# Mutations in a minibinder against a Spo0A domain protein

The target was the sporulation initiation factor Spo0A domain protein from Clostridia.

Target sequence: MRCIDKPLYNTICGYIEKDQYETLDIDDIRCISSIEIDTSEFINYLGIRSKLKGYRYIKESIYIELLRDTKYDIKEDSTTIATIANKNNTEKTNIERSIRYAIQDLKKNRDYEELNQILGRDIFSKNDIPTNMEFVFCAAEKIRNSKTRISPYMSKIH

Starting binder sequence: QSLERSRNQSYHDAALYIVVLHANPGNPEYLERLREEFGPIVAAAGIEDPEALDPDEAYRRLEAAQ

A model of the two together, with the target as the first chain:
Amino acid sequence: MRCIDKPLYNTICGYIEKDQYETLDIDDIRCISSIEIDTSEFINYLGIRSKLKGYRYIKESIYIELLRDTKYDIKEDSTTIATIANKNNTEKTNIERSIRYAIQDLKKNRDYEELNQILGRDIFSKNDIPTNMEFVFCAAEKIRNSKTRISPYMSKIH
Amino acid sequence: QSLERSRNQSYHDAALYIVVLHANPGNPEYLERLREEFGPIVAAAGIEDPEALDPDEAYRRLEAAQ
């Protein structure tokens, strides 16, 4: 078995079961690659700093949510955070703290009304931030419903 | 489906294609379809034999080409 390299591990490829690679058609490949690009572009535009550990974990959380209920859903009993902790060989609390720090950093460095406008929902307030999963669900929903690279392919992978 | 709409993300498509080639393609007809679709993209990036190139090295080359 080949040892998983961090670059491949950090991509959406790490969240698709190995045996499903044999069934990916051209549209599936384009959809999966589009999820990665759209997620990165959205998170960068929103303003989460890429040097933070939470940057990567937020993107991985969004991958899981965008793949949910598709034929590429990992279909584990585990929560999103538990899945990421397992894939990254770390504890759930480390994942949770890293994501919370990144959301706090975002709130500190950008106007909360602008953040809500970009996300399309009022989840930030003057004195408070959303929970980790509230933020992740909101971001995933925004990406899924926007006119993005993944929109033409989403119906084909269900 | 029109492949022209996805042209601007061709390098990410090519990276995933190379991962798929190495994961156990198993089906010659499937491989031929993938090669027809993505082969020109990887060739334009200077990757002439994607099946022989280590996926991590291929990913690095494609990322650098962007």

All structures and binding changes described here are computational predictions, and none was observed experimentally.

Round 1. The effect of L16P + V20L was predicted to be unfavorable for binding. In the binder's first helix, Leu16 had rested against target Cys13, Ile29 and Ile32, while Val20 only grazed target Tyr21, Leu24 and Ile29. The variant could not be placed reliably on the target. Proline lacks a backbone amide hydrogen and may have disrupted the helix, although the mutations were not tested separately.

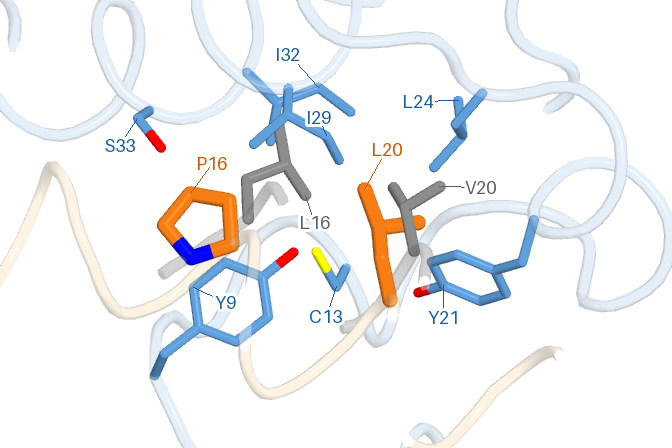
L16P + V20L near target Cys13, Tyr21, Ile29 and Ile32, with old side chains in gray, new ones in orange and target residues in blue. In every panel, a dashed line is a polar contact in that particular model; a bond that most other predictions lack is treated as absent in the text.

Round 2. With L3F + L16Y, the complex was expected to be less stable. Binder Leu3, early in the first helix, had no lasting contact with the target, and the variant's binding mode was uncertain. A bulky tyrosine may have fitted poorly where Leu16 had met target Cys13, Ile29 and Ile32, but a contribution from L3F could not be excluded.

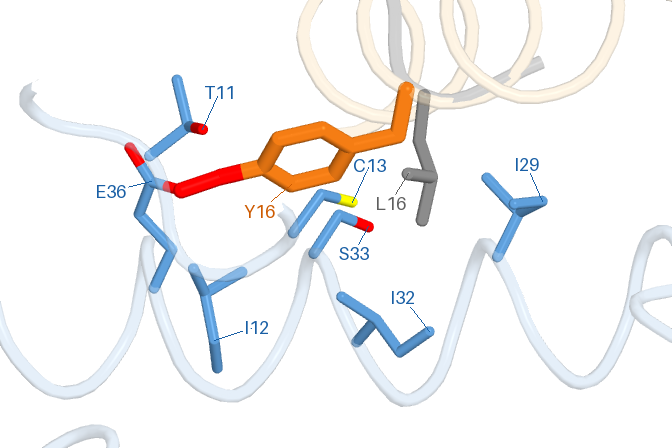
L16Y with target Cys13, Ile29, Ile32 and Ser33.

Round 3. When Y30L + A58L was tried, modelled binding dropped. Tyr30, in the binder's second helix, had hydrogen-bonded to the backbone of target Tyr21 and Leu24, whereas Ala58, in the third helix, made no persistent contact. No dependable complex emerged. A leucine side chain cannot form hydrogen bonds, which offered a plausible but unisolated cause.

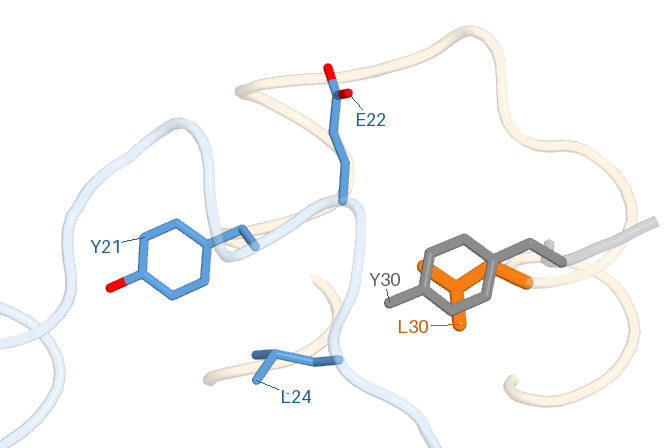
Y30L laid onto the parent's pose, beside target Tyr21, Glu22 and Leu24.

Round 4. The predicted effect of H12K + A23R was strongly favorable, and the variant became the parent sequence. In the binder's first helix, His12 had simply leaned on target Ile37. Lys12 kept that contact, formed a salt bridge with target Glu36 and hydrogen-bonded through its backbone to target Ser33. Binder Arg23 retained the alanine's contact with target Tyr21, reached Lys18 and paired with Asp5. Nearby, binder Asp13 gained contact with target Ile29, and binder Leu16 and Asn24 with target Tyr21. Both long, positive side chains appeared well suited to a surface offering carboxylates beside nonpolar groups, though neither could be credited alone.

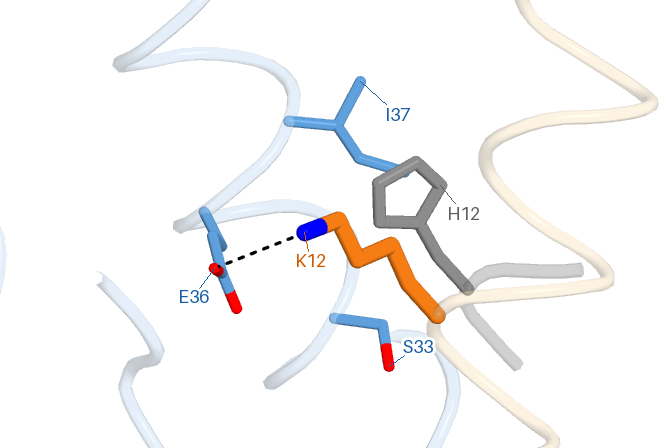
H12K with target Ser33, Glu36 and Ile37.

Round 5. Once the binder acquired D56W, the complex was predicted to be much less stable. Asp56, in the binder's third helix, had only skimmed the target from Lys6 to Tyr9. The tryptophan settled against target Leu8 and Thr11, but binder Asp13, Leu16 and Tyr59 lost their contacts with target Ile29, Tyr21 and Leu8, respectively. The large ring seemed to gain its peripheral contacts at the expense of the fit elsewhere.

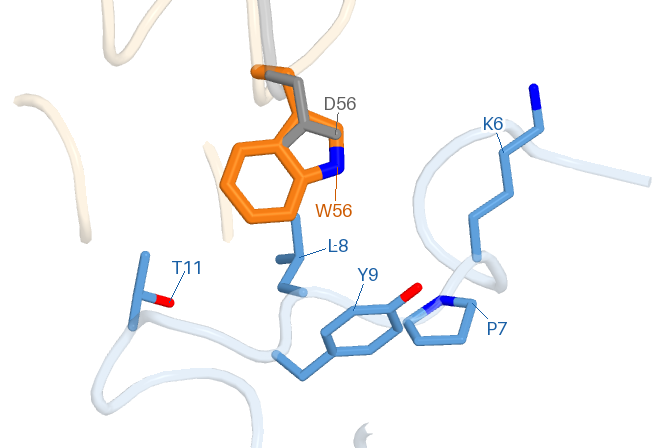
D56W with target Pro7, Leu8, Tyr9 and Thr11.

Round 6. N24R was tried, and binding fell sharply in the model. Asn24, in the loop after the binder's first helix, had hydrogen-bonded to the backbone of target Tyr21 and lain against Glu22. Despite that nearby acid, the arginine found no steady partner. The binder shifted, rearranging its hydrogen bonds to target Ser33 and Ser34 and parting its Leu16 from target Tyr21. The short amide had probably helped hold the binder in register.

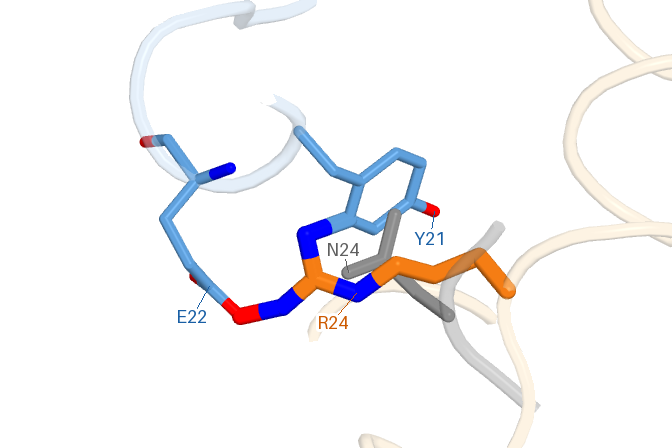
N24R with target Tyr21 and Glu22.

Round 7. R5K + Y59F was computed to be highly unfavorable for binding. Binder Arg5, in the first helix, had lain on target Ile37 and formed salt bridges with Asp38 and Glu41, while binder Tyr59, in the third, touched target Leu8. The variant's placement was unresolved. Lysine kept the charge but may have spanned the acids less well than arginine's broad guanidinium group, and the loss of the tyrosine hydroxyl may also have mattered.

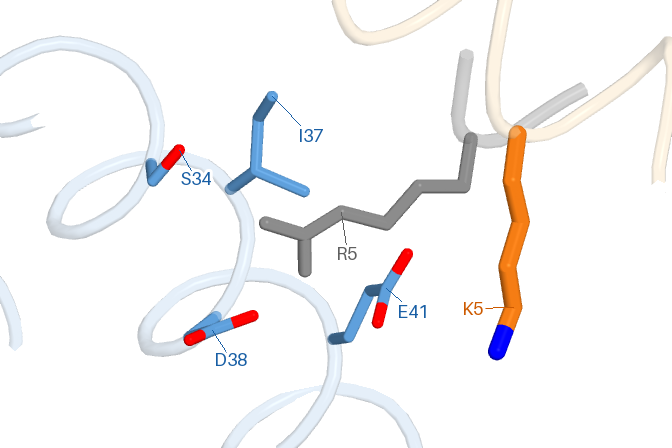
R5K with target Ile37, Asp38 and Glu41.

Round 8. With P55F, a far less stable complex was expected. Pro55, in the binder's third helix, had just brushed target Leu8, and the variant gave no trustworthy binding mode. So faint a contact did not explain the loss. The proline may have helped shape the binder, or the aromatic ring may have lacked room.

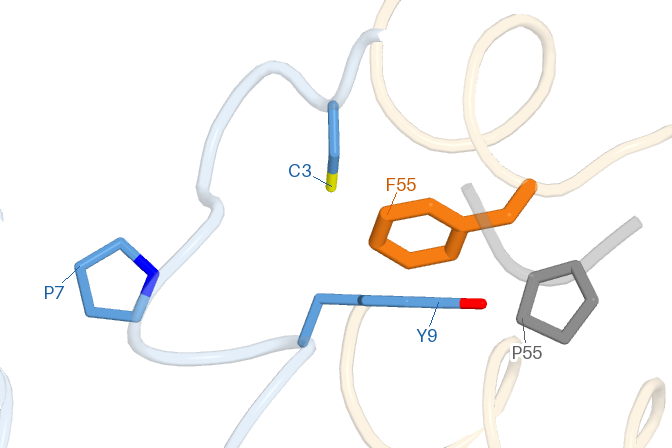
P55F with target Cys3, Pro7 and Tyr9.

Round 9. On trying F38H, predicted binding dropped steeply. Phe38, in the binder's second helix, had covered target Ile26 and Ile29, and with histidine the binder no longer docked convincingly. The smaller, more polar ring was presumably a poor partner for these aliphatic side chains.

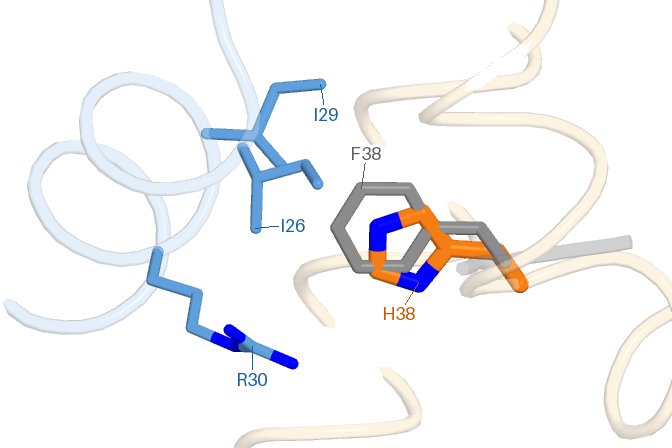
F38H laid onto the parent's pose, beside target Ile26, Ile29 and Arg30.

Round 10. The modelled effect of Y59R was strongly unfavorable. The mutation removed the binder ring that had touched Leu8 in a target loop, and no reliable complex remained. A long, positive side chain may have been ill suited to this edge of the interface, although the old contact alone did not account for so large a loss.

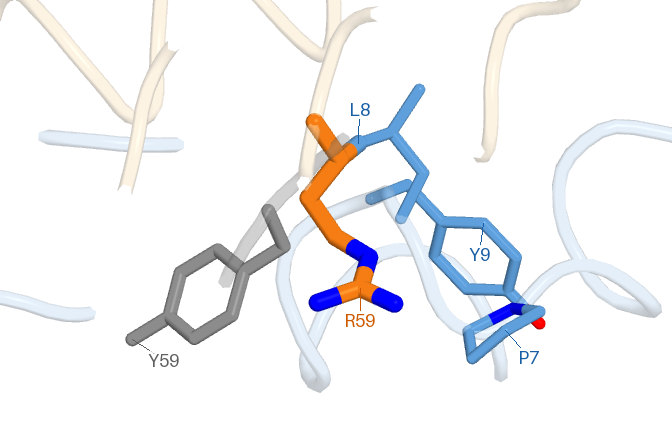
Y59R with target Pro7, Leu8 and Tyr9.

Round 11. Given N8M + E37D, the complex was predicted to be much less stable. Asn8, in the binder's first helix, had touched target Ile37. Glu37, in its second, had lain along target Ile26 and Arg30 and formed a salt bridge with the latter. The variant had no well-defined position. Aspartate, shorter by a methylene, may have fallen short of these partners, but the methionine could also have been responsible.

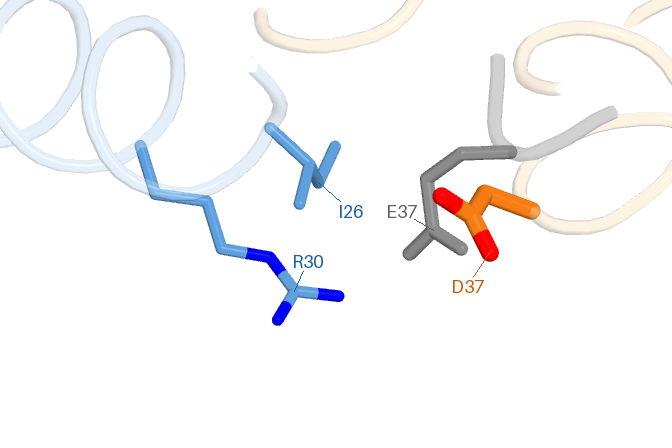
E37D with target Ile26 and Arg30.

Round 12. Y59L + R60L was tried, and modelled binding rose, making this the new parent sequence. In the binder's third helix, Leu59 touched target Leu8 as the tyrosine had, and position 60 had no sustained contact before or after. The contacts therefore did not explain the gain. Leucine's preference for helices, or the removal of a positive charge, may have contributed.

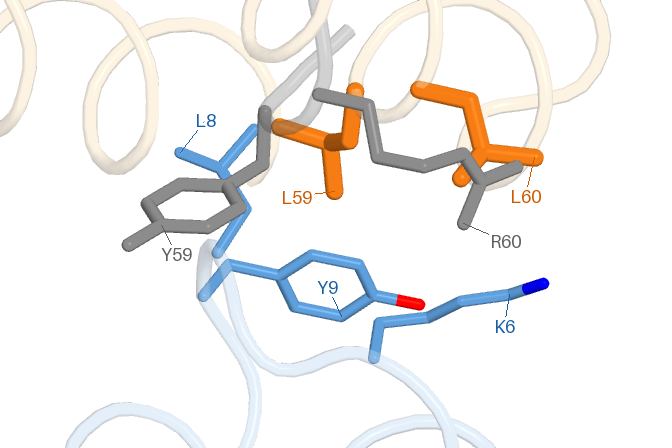
Y59L + R60L with target Lys6, Leu8 and Tyr9.

Round 13. A15Y + L34M was predicted to be unfavorable for binding. In the binder's first helix, Tyr15 reached target Thr11 and Cys13, where alanine had made no regular contact. In the second, Met34 kept the leucine's contacts with target Asp25 and Ile29 but exchanged Ile26 for Leu24. The lost isoleucine contact or the added bulk of tyrosine may have outweighed the new contacts.

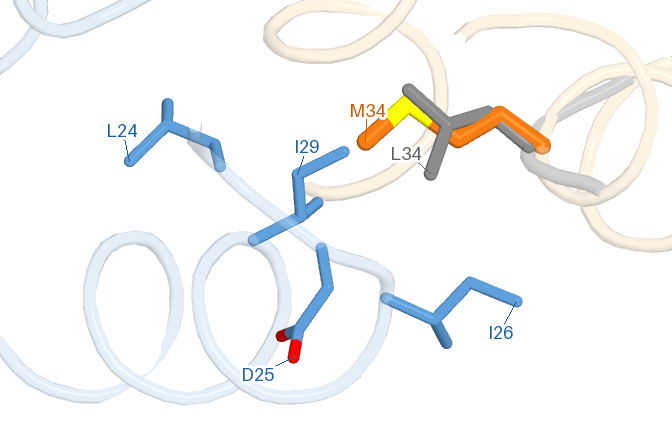
L34M with target Leu24, Asp25, Ile26 and Ile29.

Round 14. With L16I + L59D, the complex was expected to be about as stable as before, and the parent sequence was retained. The binder shifted. Its Ile16 still met target Ile29 and Ile32, but left Tyr21 for Ile4, Ile12 and Ser33. Its Asp59 left target Leu8, approached Arg2 and hydrogen-bonded to the backbone of Cys3 and Ile4. Binder Asn8 and Val19 meanwhile lost target Ile37 and Tyr21, respectively. Gains and losses apparently balanced, showing that position 59 could hold a charged residue in this arrangement.

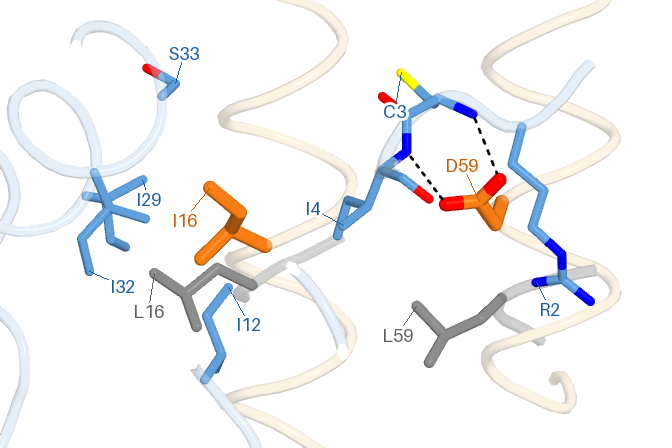
L16I + L59D with target Arg2, Cys3, Ile4, Ile29 and Ile32.

Round 15. When Y11E + L34M was tried, binding dropped markedly in the model. Binder Tyr11, in the first helix, had no stable target contact, while binder Leu34 had lain against target Asp25, Ile26 and Ile29. The variant could not be positioned with confidence. Since Met34 had allowed a defined complex in round 13, Glu11 may have added a penalty, perhaps within the binder's fold, but neither mutation was isolated.

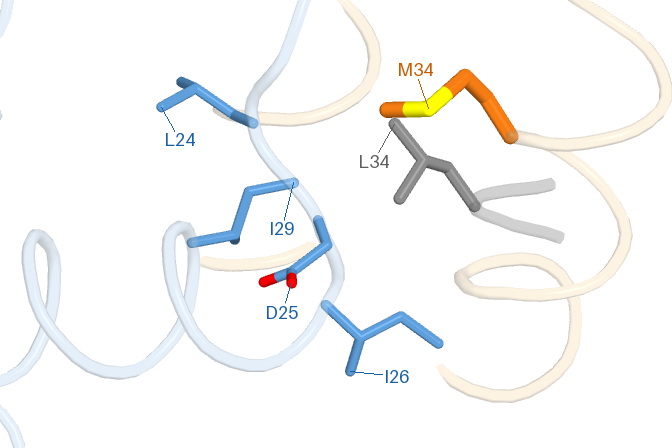
L34M laid onto the parent's pose, beside target Leu24, Asp25, Ile26 and Ile29.

Round 16. The predicted effect of Y30K was favorable, and it was carried into the parent sequence. Binder Lys30 preserved the tyrosine's hydrogen bonds to the backbone of target Tyr21 and Leu24, added Glu22 as a backbone partner and lay against Leu24 and Asp25. Binder Arg33 gained a salt bridge with target Asp25 and binder Val20 met target Leu24, while binder Asn24 traded its hydrogen bond to target Tyr21 for simple contact. A flexible ammonium group probably suited the carbonyls at this helix end better than a tyrosine hydroxyl, a bonding role unavailable to the leucine of round 3.

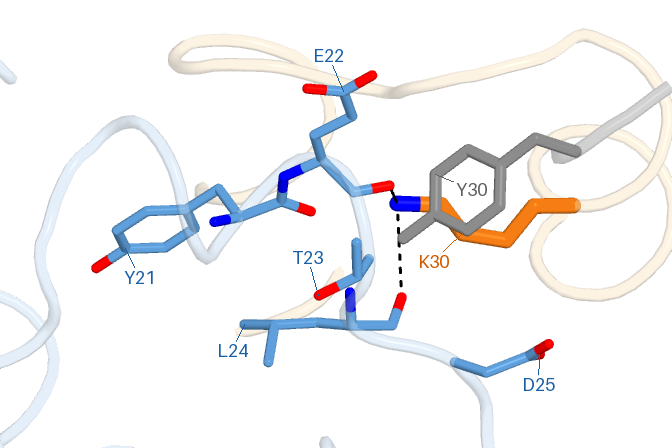
Y30K with target Tyr21, Glu22, Leu24 and Asp25.

Round 17. After H22R + R23A, the complex was computed to be far less stable. Late in the binder's first helix, His22 had scarcely reached target Ile4, and Arg22 made no lasting contact. Binder Arg23 had by then been hydrogen-bonding to target Tyr21 and the backbone of Cys13, whereas alanine merely touched Tyr21. Binder Asn24 also lost contact with target Tyr21 and Glu22, and binder Lys30 its bond to the target's Tyr21 backbone. An arginine one position earlier apparently could not substitute, though it may also have done harm itself.

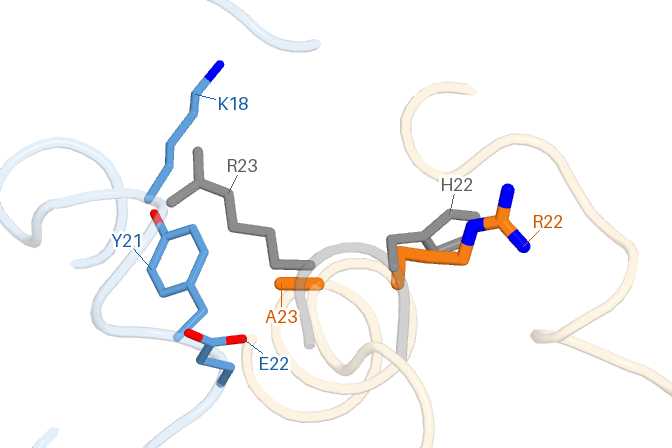
H22R + R23A with the old binder laid onto the new pose, beside target Lys18, Tyr21 and Glu22.

Round 18. Q9K + P55Y was tried, and predicted binding fell greatly. Gln9, in the binder's first helix, had hydrogen-bonded to target Ser34 and the backbone of Arg30 while touching Ile37, and binder Pro55 had rested on target Ile4. No credible binding mode was found. Lysine cannot both donate and accept hydrogen bonds as an amide does, and an aromatic ring at position 55 had already fared badly alone, so either mutation could have been responsible.

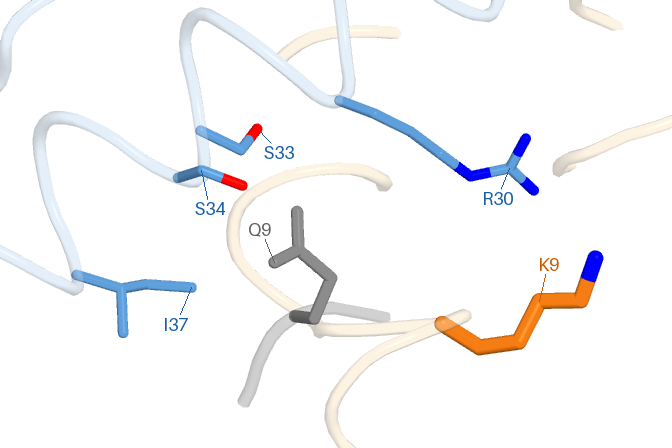
Q9K laid onto the parent's pose, beside target Arg30, Ser33, Ser34 and Ile37.

The best design came from round 16 and carried H12K + A23R + Y30K + Y59L + R60L. It was predicted to bind far better than the starting binder, with a confidently modelled interface.

Final binder sequence: QSLERSRNQSYKDAALYIVVLHRNPGNPEKLERLREEFGPIVAAAGIEDPEALDPDEALLRLEAAQ

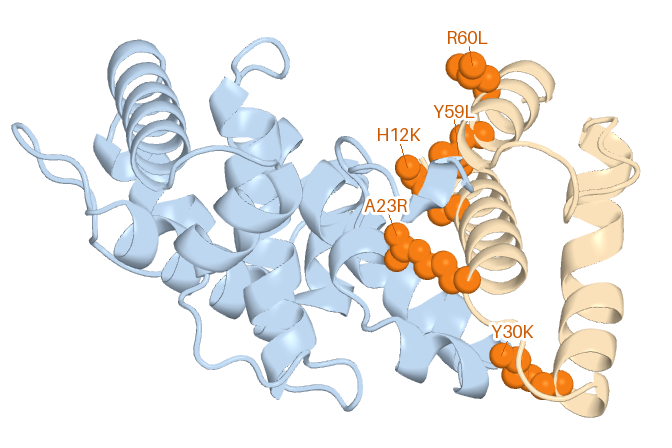
The whole final complex, with the target in pale blue, the binder in pale orange and the side chains that differ from the start as orange spheres.

The predictions favored a nonpolar center ringed by well-placed polar groups. Binder Leu16, Val19, Val20, Leu34 and Phe38 covered the target surface formed by Cys13, Tyr21, Leu24, Ile26, Ile29 and Ile32. Around it, long basic side chains suited binder position 5, facing target Asp38 and Glu41, position 12, facing Glu36, and position 33, facing Asp25. Binder Asp13 and Glu37 paired with target Arg30, and binder Gln9 bonded to target Ser34. Near target Tyr21, the preferred arrangement combined hydrogen-bond donors, binder Arg23 and Lys30, with the short Asn24.

On their own, a polar ring at binder position 38, arginine at 24 or 59, and large aromatics at 55 or 56 were all disfavored. Combined mutations suggested, less firmly, avoiding proline or tyrosine at 16, leucine at 30, methionine at 34, lysine at 5 or 9, and aspartate at 37. Overall, the predictions favored side chains that reached nearby carboxylates and backbone carbonyls while leaving the nonpolar center intact.